The starting design was a nanobody (VHH) set against a thioredoxin family protein from Thiotrichaceae, where it lay across a mostly helical surface.

Target sequence: MTQVTFVKKKLENGDWCAKCNDVSARLEKDGTAGFIDRTVVADLADPKSEGIQLAEQYSMDRAPFFVVKDSETNSVEVFDVYFKFKRHMERFAKTA

Starting design: QVQLQESGGGLVQAGGSLRLSCVASGRDYELNYAVWFRQAPGKERKFVAAILGGRTAYAESVKGRFTISRDNAKNTVHLQMNSLKPEDTAVYYCHSMDSEKEEYYWGKGTQVTVSS

Co-folded model of the target and the binder:
Amino acid sequence: MTQVTFVKKKLENGDWCAKCNDVSARLEKDGTAGFIDRTVVADLADPKSEGIQLAEQYSMDRAPFFVVKDSETNSVEVFDVYFKFKRHMERFAKTA
Amino acid sequence: QVQLQESGGGLVQAGGSLRLSCVASGRDYELNYAVWFRQAPGKERKFVAAILGGRTAYAESVKGRFTISRDNAKNTVHLQMNSLKPEDTAVYYCHSMDSEKEEYYWGKGTQVTVSS
């Protein structure tokens, strides 16, 4: 079973980063938004925000990114490119 | 090269059921990711349901009534539509993507008409 976390960056002025808006729009257009189990915020105004902690944990310097956990293998994959995330998710279809 | 073909549309009374199918033809392409969209006249194309990696997702308006599934043996994705309502009337499109080639595939659509 996989769990998908989508991490978006919130700028100090309260706006989402531009790439975050672009990828969010793409998720809706592609019909893949429903595969996001949770969305968390990397709030630049709050260094304790969960998204900042995840970015530090996985050494991600870009947003948005996807954290894909597979509970059966305890593996974690992190993607900051939407099409790589989607390609990874397509591979699970063979096992379902 | 890859073509998606929808089938199973038609005219049905409200409360009835239809089963749509989407099959990929052409090159050796496994239909592991598929999305159903629908478009009513004069409206933009809207998400209905998707299947990806054994996971399914649905638009709120169809949850509990529609079921998307994949038949691995036949490389076919189905949309079972139950408890149909007049507002479900639309052309239903099957959509897929080869993420490695970054190629998008769309079917030509199948008409679903639900009469009151």
């Amino acid at each position: 079973m996989t769990q998908v976390t989508f991490v978006k960056k919130k700028l100090e002025n309260g706006d989402w980063c531009a790439k975050c808006n672009d990828v969010s729009a793409r998720l809706e257009k592609d019909g893949t938004a429903g595969f996001i189990d949770r969305t968390v915020v990397a709030d630049l105004a709050d260094p304790k925000s969960e998204g900042i902690q995840l970015a530090e944990q996985y050494s991600m310097d870009r947003a948005p990114f996807f954290v894909v956990k597979d509970s059966e293998t305890n593996s974690v994959e992190v993607f900051d490119v939407y099409f790589k995330f989607k390609r990874h998710m397509e591979r699970f279809a063979k096992t379902a | 090269q890859v073509q998606l073909q929808e089938s199973g549309g038609g005219l049905v009374q409200a409360g009835g059921s239809l089963r749509l199918s989407c099959v990929a033809s052409g090159r050796d392409y496994e239909l592991n990711y598929a999305v159903w969209f629908r478009q009513a006249p004069g409206k933009e194309r809207k998400f209905v349901a998707a299947i990806l990696g054994g996971r399914t997702a649905y638009a709120e308006s169809v949850k509990g009534r529609f079921t998307i599934s994949r038949d691995n043996a036949k490389n076919t994705v189905h949309l079972q539509m139950n408890s149909l309502k007049p507002e479900d009337t639309a052309v239903y499109y099957c959509h897929s993507m080869d993420s490695e080639k970054e190629e998008y595939y769309w079917g030509k659509g199948t008409q679903v008409t639900v009469s009151s």

Residues are numbered sequentially along each chain, not by an antibody scheme. The structures, and every verdict on whether a change helped binding, hurt it or left it alone, came from computation rather than experiment.

In CDR1, the binder's Y33 hydrogen-bonded to the backbone of target D30 and rested against T32, K86 and E90. In CDR2, A50, L52, R55 and A57 gathered around target F35, with R55 also reaching T2 and D37. CDR3 followed the target helix bearing F83, K86, R87 and E90, while framework residues F37 and F47 covered target K29 to G31.

## Variant 1: Y104K

With Y104K in CDR3, the modelled interface deteriorated. The tyrosine had hydrogen-bonded to target R26 and lain against both R26 and F83; with lysine, the complex could not be placed with confidence. Losing the ring and bringing a positive charge near an arginine may both have contributed.

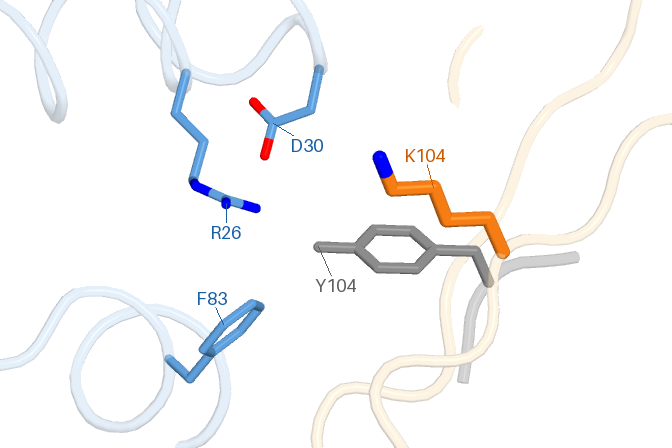
Y104K near target R26, D30 and F83, with the old side chain in gray, the new one in orange and the target's residues in blue. Each close-up shows one of several predicted models, with close polar atoms joined by dashes; only those that persist from model to model count as bonds in the text.

## Variant 2: G53S+E102D

G53S+E102D made the nanobody far less likely to bind, by the model. In CDR2, G53 had only grazed target M89, F92 and A93, while E102 in CDR3 had leaned on target F83. No reliable pose emerged. One replacement added a side chain and the other shortened one, and this variant alone could not apportion the loss.

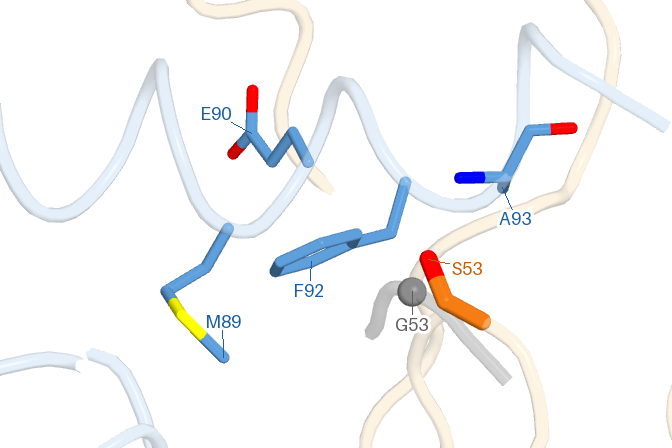
G53S beside target M89, E90, F92 and A93.

## Variant 3: A50T

A50T left the modelled interface about as good as before. Threonine kept this CDR2 position's contact with target F35 and extended it to G31. Nearby, the binder's R55 gained contact with M89 but lost its salt bridge to D37. There appeared to be room for a small branched side chain, with no net benefit, and alanine stayed.

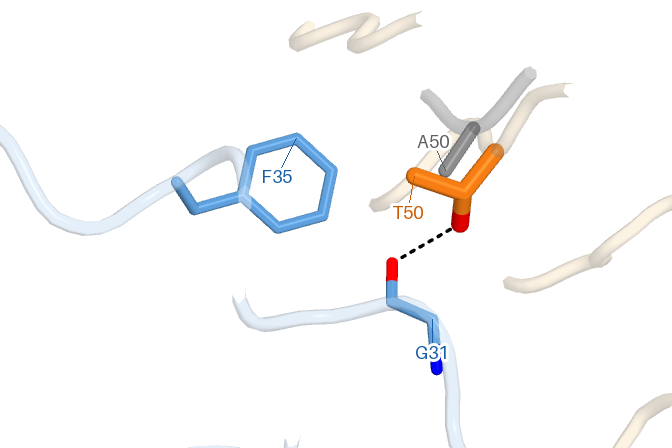
A50T with target G31 and F35.

## Variant 4: I51S+E100D

After I51S+E100D, the predicted likelihood of binding was essentially unchanged. Position 51 in CDR2 merely brushed target F35, whether it held isoleucine or serine. In CDR3, aspartate kept the glutamate's packing against target R87 and added a salt bridge to it. The new charge pair did not put the variant ahead, and neither replacement was kept.

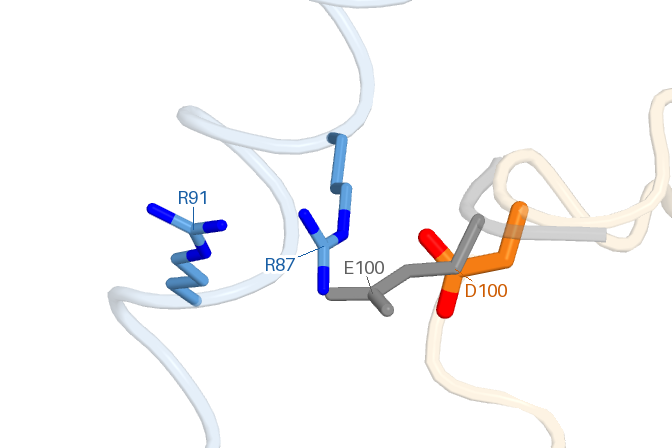
E100D with target R87 and R91.

## Variant 5: A50F

The modelled interface deteriorated sharply with A50F. Alanine had sat directly against target F35, and phenylalanine gave no trustworthy pose. Since threonine had been tolerated here, the likely limit was space: a full ring could hold CDR2 away from the target.

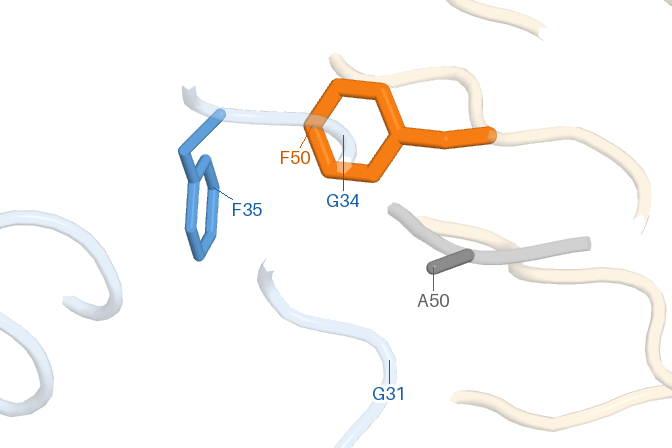
A50F near target G31, G34 and F35.

## Variant 6: A57L

By the model, the A57L variant was less likely to bind. The CDR2 alanine had touched target G34 and F35, whereas leucine left the binding pose uncertain. Glycine exposes the helix backbone, and leucine's forked, nonpolar tip may have been the wrong shape for that surface.

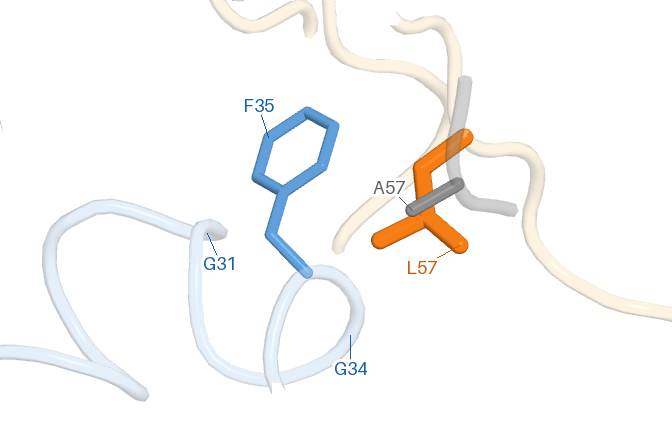
A57L near target G31, G34 and F35.

## Variant 7: E100S

E100S made little difference to the modelled interface. Serine exchanged the glutamate's packing on target R87 for a hydrogen bond to the same residue, while the binder's Y104 lost contact with F83. A negative charge at position 100 therefore seemed dispensable. The starting design remained the best design so far.

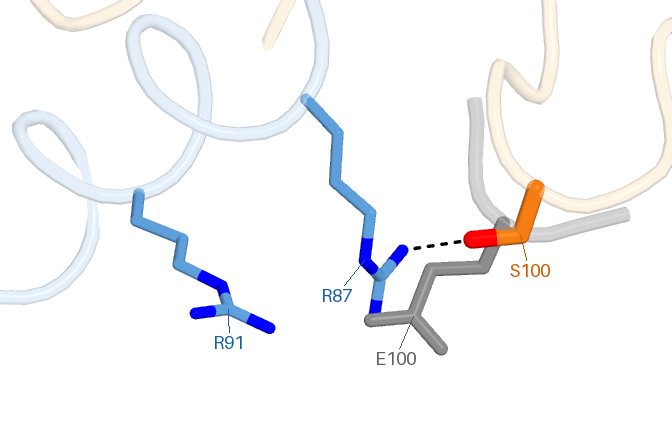
E100S with target R87 and R91.

## Variant 8: R55V+Y104S

R55V+Y104S was much less likely to bind, by the model. R55 had hydrogen-bonded to target T2, lain on F35 and formed a salt bridge with D37, while Y104 had engaged R26 and F83. Valine and serine are too short to reproduce that reach, and no dependable pose was found. Both CDR2 and CDR3 lost a well-connected residue, so neither replacement could be blamed alone.

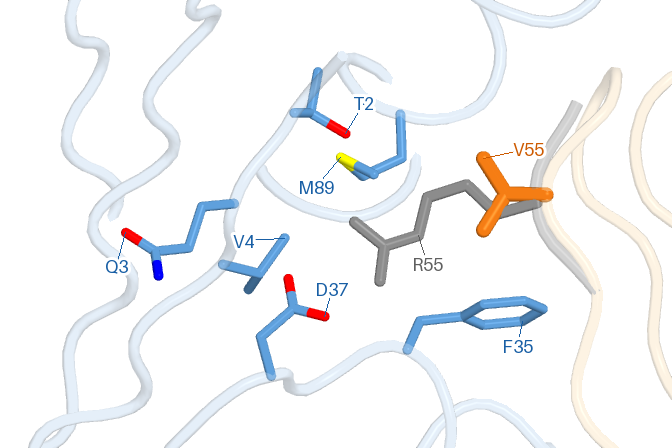
R55V, laid onto the earlier design's pose, with target T2, V4, F35, D37 and M89.

## Variant 9: G53S

G53S on its own caused the modelled interface to deteriorate. Glycine's light contact with target M89, F92 and A93 gave way to an unresolved pose. The loop may need glycine's backbone freedom, or the close approach that having no side chain allows. The decline was smaller than with G53S+E102D, suggesting that E102D had added to that loss.

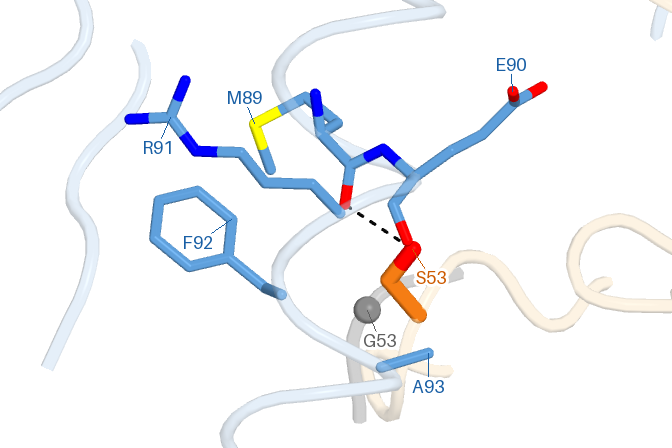
G53S beside target M89, E90, R91, F92 and A93.

## Variant 10: M97A

With M97A in CDR3, the modelled interface improved. Methionine had packed against target F83 and K86, whereas alanine only skimmed K86 and E90. The binder's S99 shifted its packing from R87 to F83, and L52 reached A93. However, Y33 and L52 lost contact with target E90, and the binder's D98 came close to that like charge.

These mixed changes did not clearly explain the gain, though removing a long side chain may have let CDR3 settle more comfortably on the helix. M97A was carried forward.

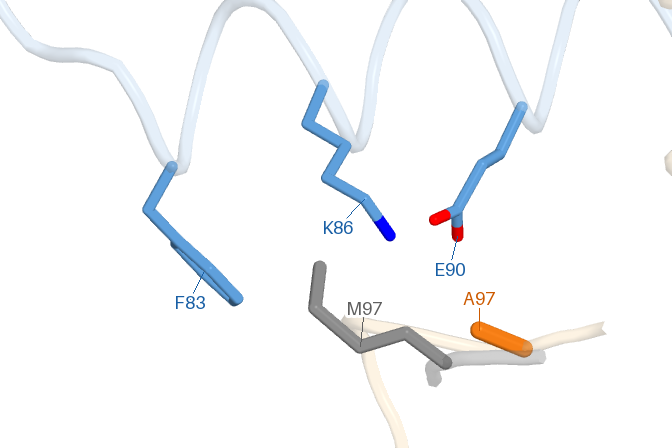
M97A with target F83, K86 and E90.

## Variant 11: D28S

Adding D28S made the nanobody more likely to bind, by the model. Neither aspartate nor serine at this CDR1 position touched the target consistently, so contacts offered no explanation. An indirect effect on loop shape or overall charge was possible. The best design so far now carried D28S+M97A.

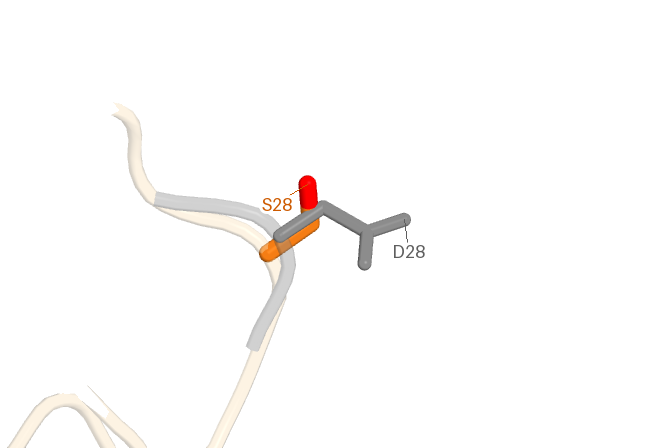
D28S, with no target residue close enough to be drawn.

## Variant 12: Y33K

The modelled interface deteriorated under Y33K. Tyrosine had bonded to the backbone of target D30 while packing against T32 and K86. Lysine gave these up to lie against E90 and form a salt bridge with it. The binder's F37 and L52 regained contacts, but its S99 lost a hydrogen bond to K86. A charge pair apparently could not substitute for a ring that spanned both helices.

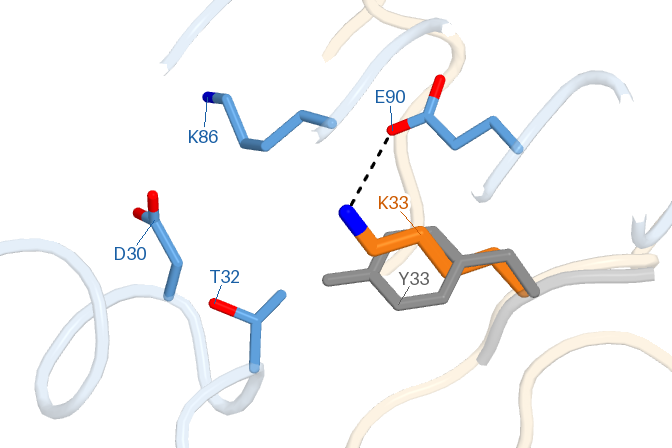
Y33K among target D30, T32, K86 and E90.

## Variant 13: E100D

E100D, tried alone, left the nanobody about as likely to bind, by the model. In the best design so far, E100 packed on target R87 and formed a salt bridge with R91. Aspartate preserved both and also paired with R87. Exposed salt bridges often gain little over contact with water, which may be why this position was again indifferent. Glutamate was retained.

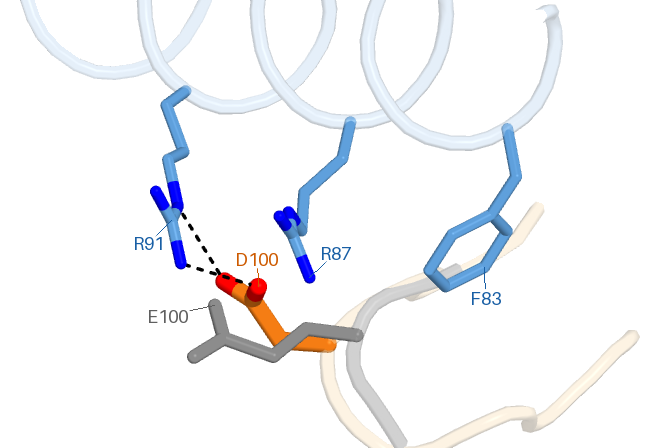
E100D with target F83, R87 and R91.

## Variant 14: Y33S

Y33S brought a large deterioration in the modelled interface. Serine hydrogen-bonded to target K86 and E90 but gave up the tyrosine's bond to D30 and its packing on T32 and K86. The binder's N32 and L52 moved from A93 to E90, and R55 lost a hydrogen bond to the backbone of target F35. As with lysine, new polar contacts seemed a poor exchange for the ring's bulk and reach.

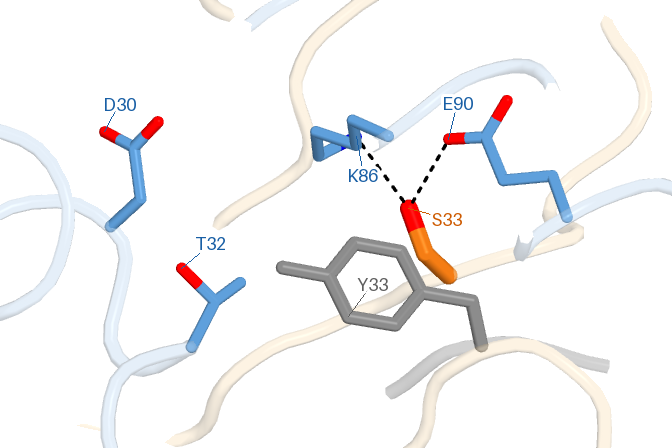
Y33S among target D30, T32, K86 and E90.

## Variant 15: S99K

By the model, S99K made binding far less likely. This CDR3 serine had nestled against target F83, hydrogen-bonding to K86 and E90 through its side chain and to E90 through its backbone. With lysine, no convincing pose remained. A long, positive side chain probably could not fit so close to the helix, particularly beside target K86 and R87.

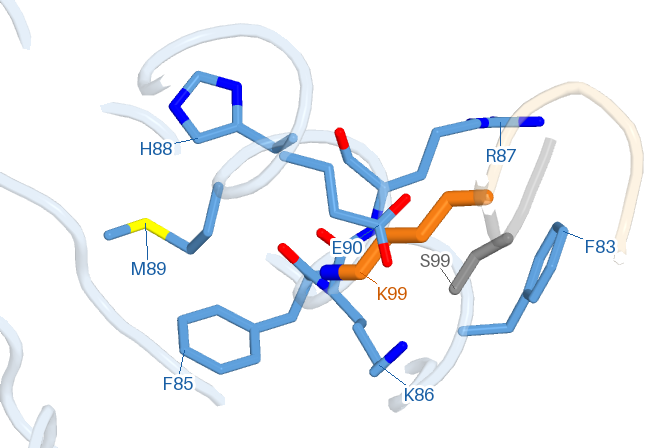
S99K, laid onto the earlier design's pose, with target F83, K86, R87 and E90.

## Variant 16: L52F+A57H

The modelled interface improved greatly with L52F+A57H, both in CDR2. Leucine had touched target F35, M89 and A93; phenylalanine left A93, kept F35 and M89, and reached T32, F85 and K86. At position 57, alanine had by now been touching only G34, while histidine covered both G34 and F35.

In CDR1, N32 gained a hydrogen bond to the backbone of target E90 and contact with F92, and Y33 regained E90. R55 lost its bond to the backbone of target T2. The phenylalanine plausibly filled the largely nonpolar space between the helices, while the flat histidine may have suited a surface that leucine had not. The gain belonged to the pair, and both were carried forward.

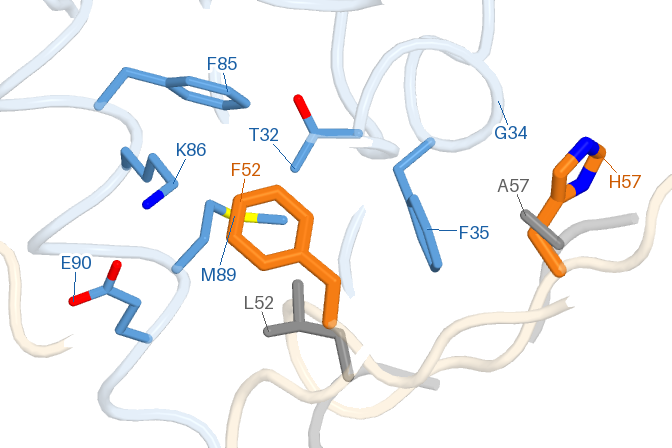
L52F+A57H with target T32, G34, F35, F85, K86, M89 and E90.

## Variant 17: H57A

H57A, which restored alanine while keeping F52, left the nanobody far less likely to bind, by the model. Position 57 still touched target G34 but lost F35. The binder's F52 picked up E90 and A93, while the recent gains of N32 and Y33 disappeared. Histidine thus mattered greatly alongside F52, perhaps by steadying the whole pose, and it was kept. Whether it would help without F52 was not tested.

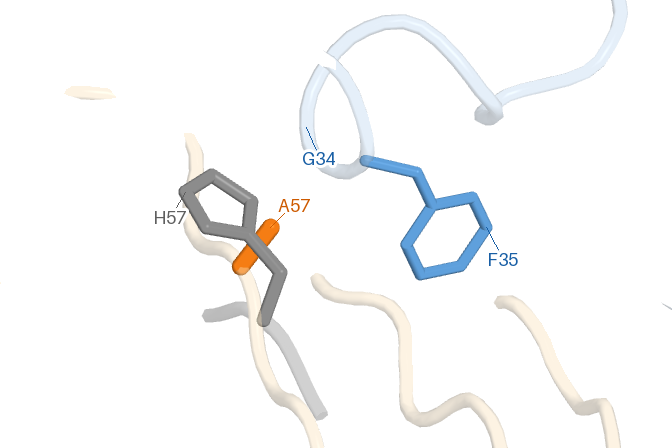
H57A with target G34 and F35.

## Variant 18: G54F

With G54F in CDR2, the modelled interface deteriorated severely. Glycine had lightly touched target F92 and K94, while phenylalanine reached A96 at the end of the target chain. The binder's N32 gained K94 and F37 gained K29, but N32 lost its hold on E90 and F92, and Y33 lost T32. The ring seemed to gain a peripheral contact by disturbing more central ones, and glycine stayed.

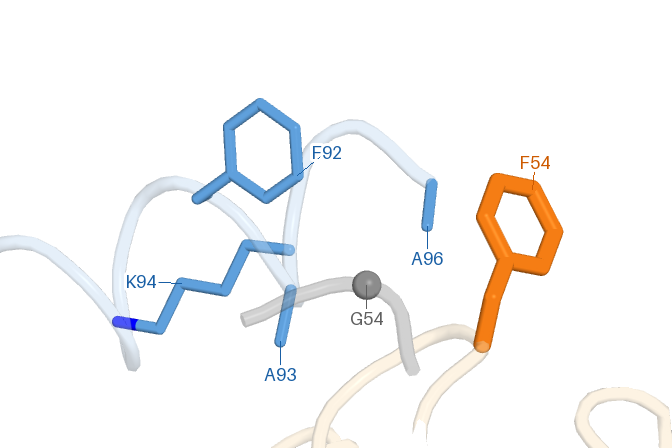
G54F near target F92, A93, K94 and A96.

## What the target asked of a binder

The best design overall was variant 16, carrying D28S+L52F+A57H+M97A. Its interface was confidently predicted and, by the model, it was far more likely to bind than the starting design.

Final design: QVQLQESGGGLVQAGGSLRLSCVASGRSYELNYAVWFRQAPGKERKFVAAIFGGRTHYAESVKGRFTISRDNAKNTVHLQMNSLKPEDTAVYYCHSADSEKEEYYWGKGTQVTVSS

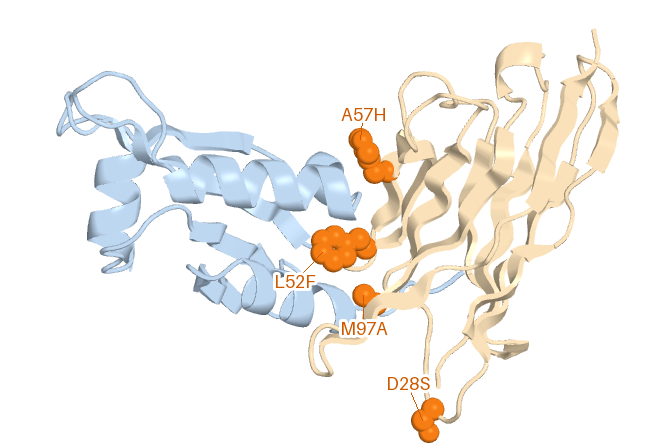
The final complex, with the target in pale blue, the binder in pale orange and side chains that differ from the start as orange spheres.

The predictions favored rings around target F35 and between the helices. On the binder, these were F52 against T32, F35, F85, K86 and M89, its partner H57 over G34 and F35, and Y33 bonded to the backbone of D30. They also favored small residues close to the target: alanine or threonine at 50, glycine at 53 and 54, alanine at 97, and serine at 99 to bond with K86 and E90. Serine was preferred to aspartate at 28, for reasons the contacts did not reveal.

The binder's R55 linked target T2, F35 and D37, although its contribution was never isolated. Y104 was preferred to lysine in the starting design but was not among the final interface's main contacts. Position 100 accepted glutamate, aspartate or serine, and an extra salt bridge there brought no clear predicted gain.

The replacements to avoid, by the model, were phenylalanine at 50 or 54, serine at 53, leucine at 57, lysine at 99 or 104, and any trade of Y33 for lysine or serine. Overall, the predictions favored shape fit around F35 and the neighboring helix over added charge pairs.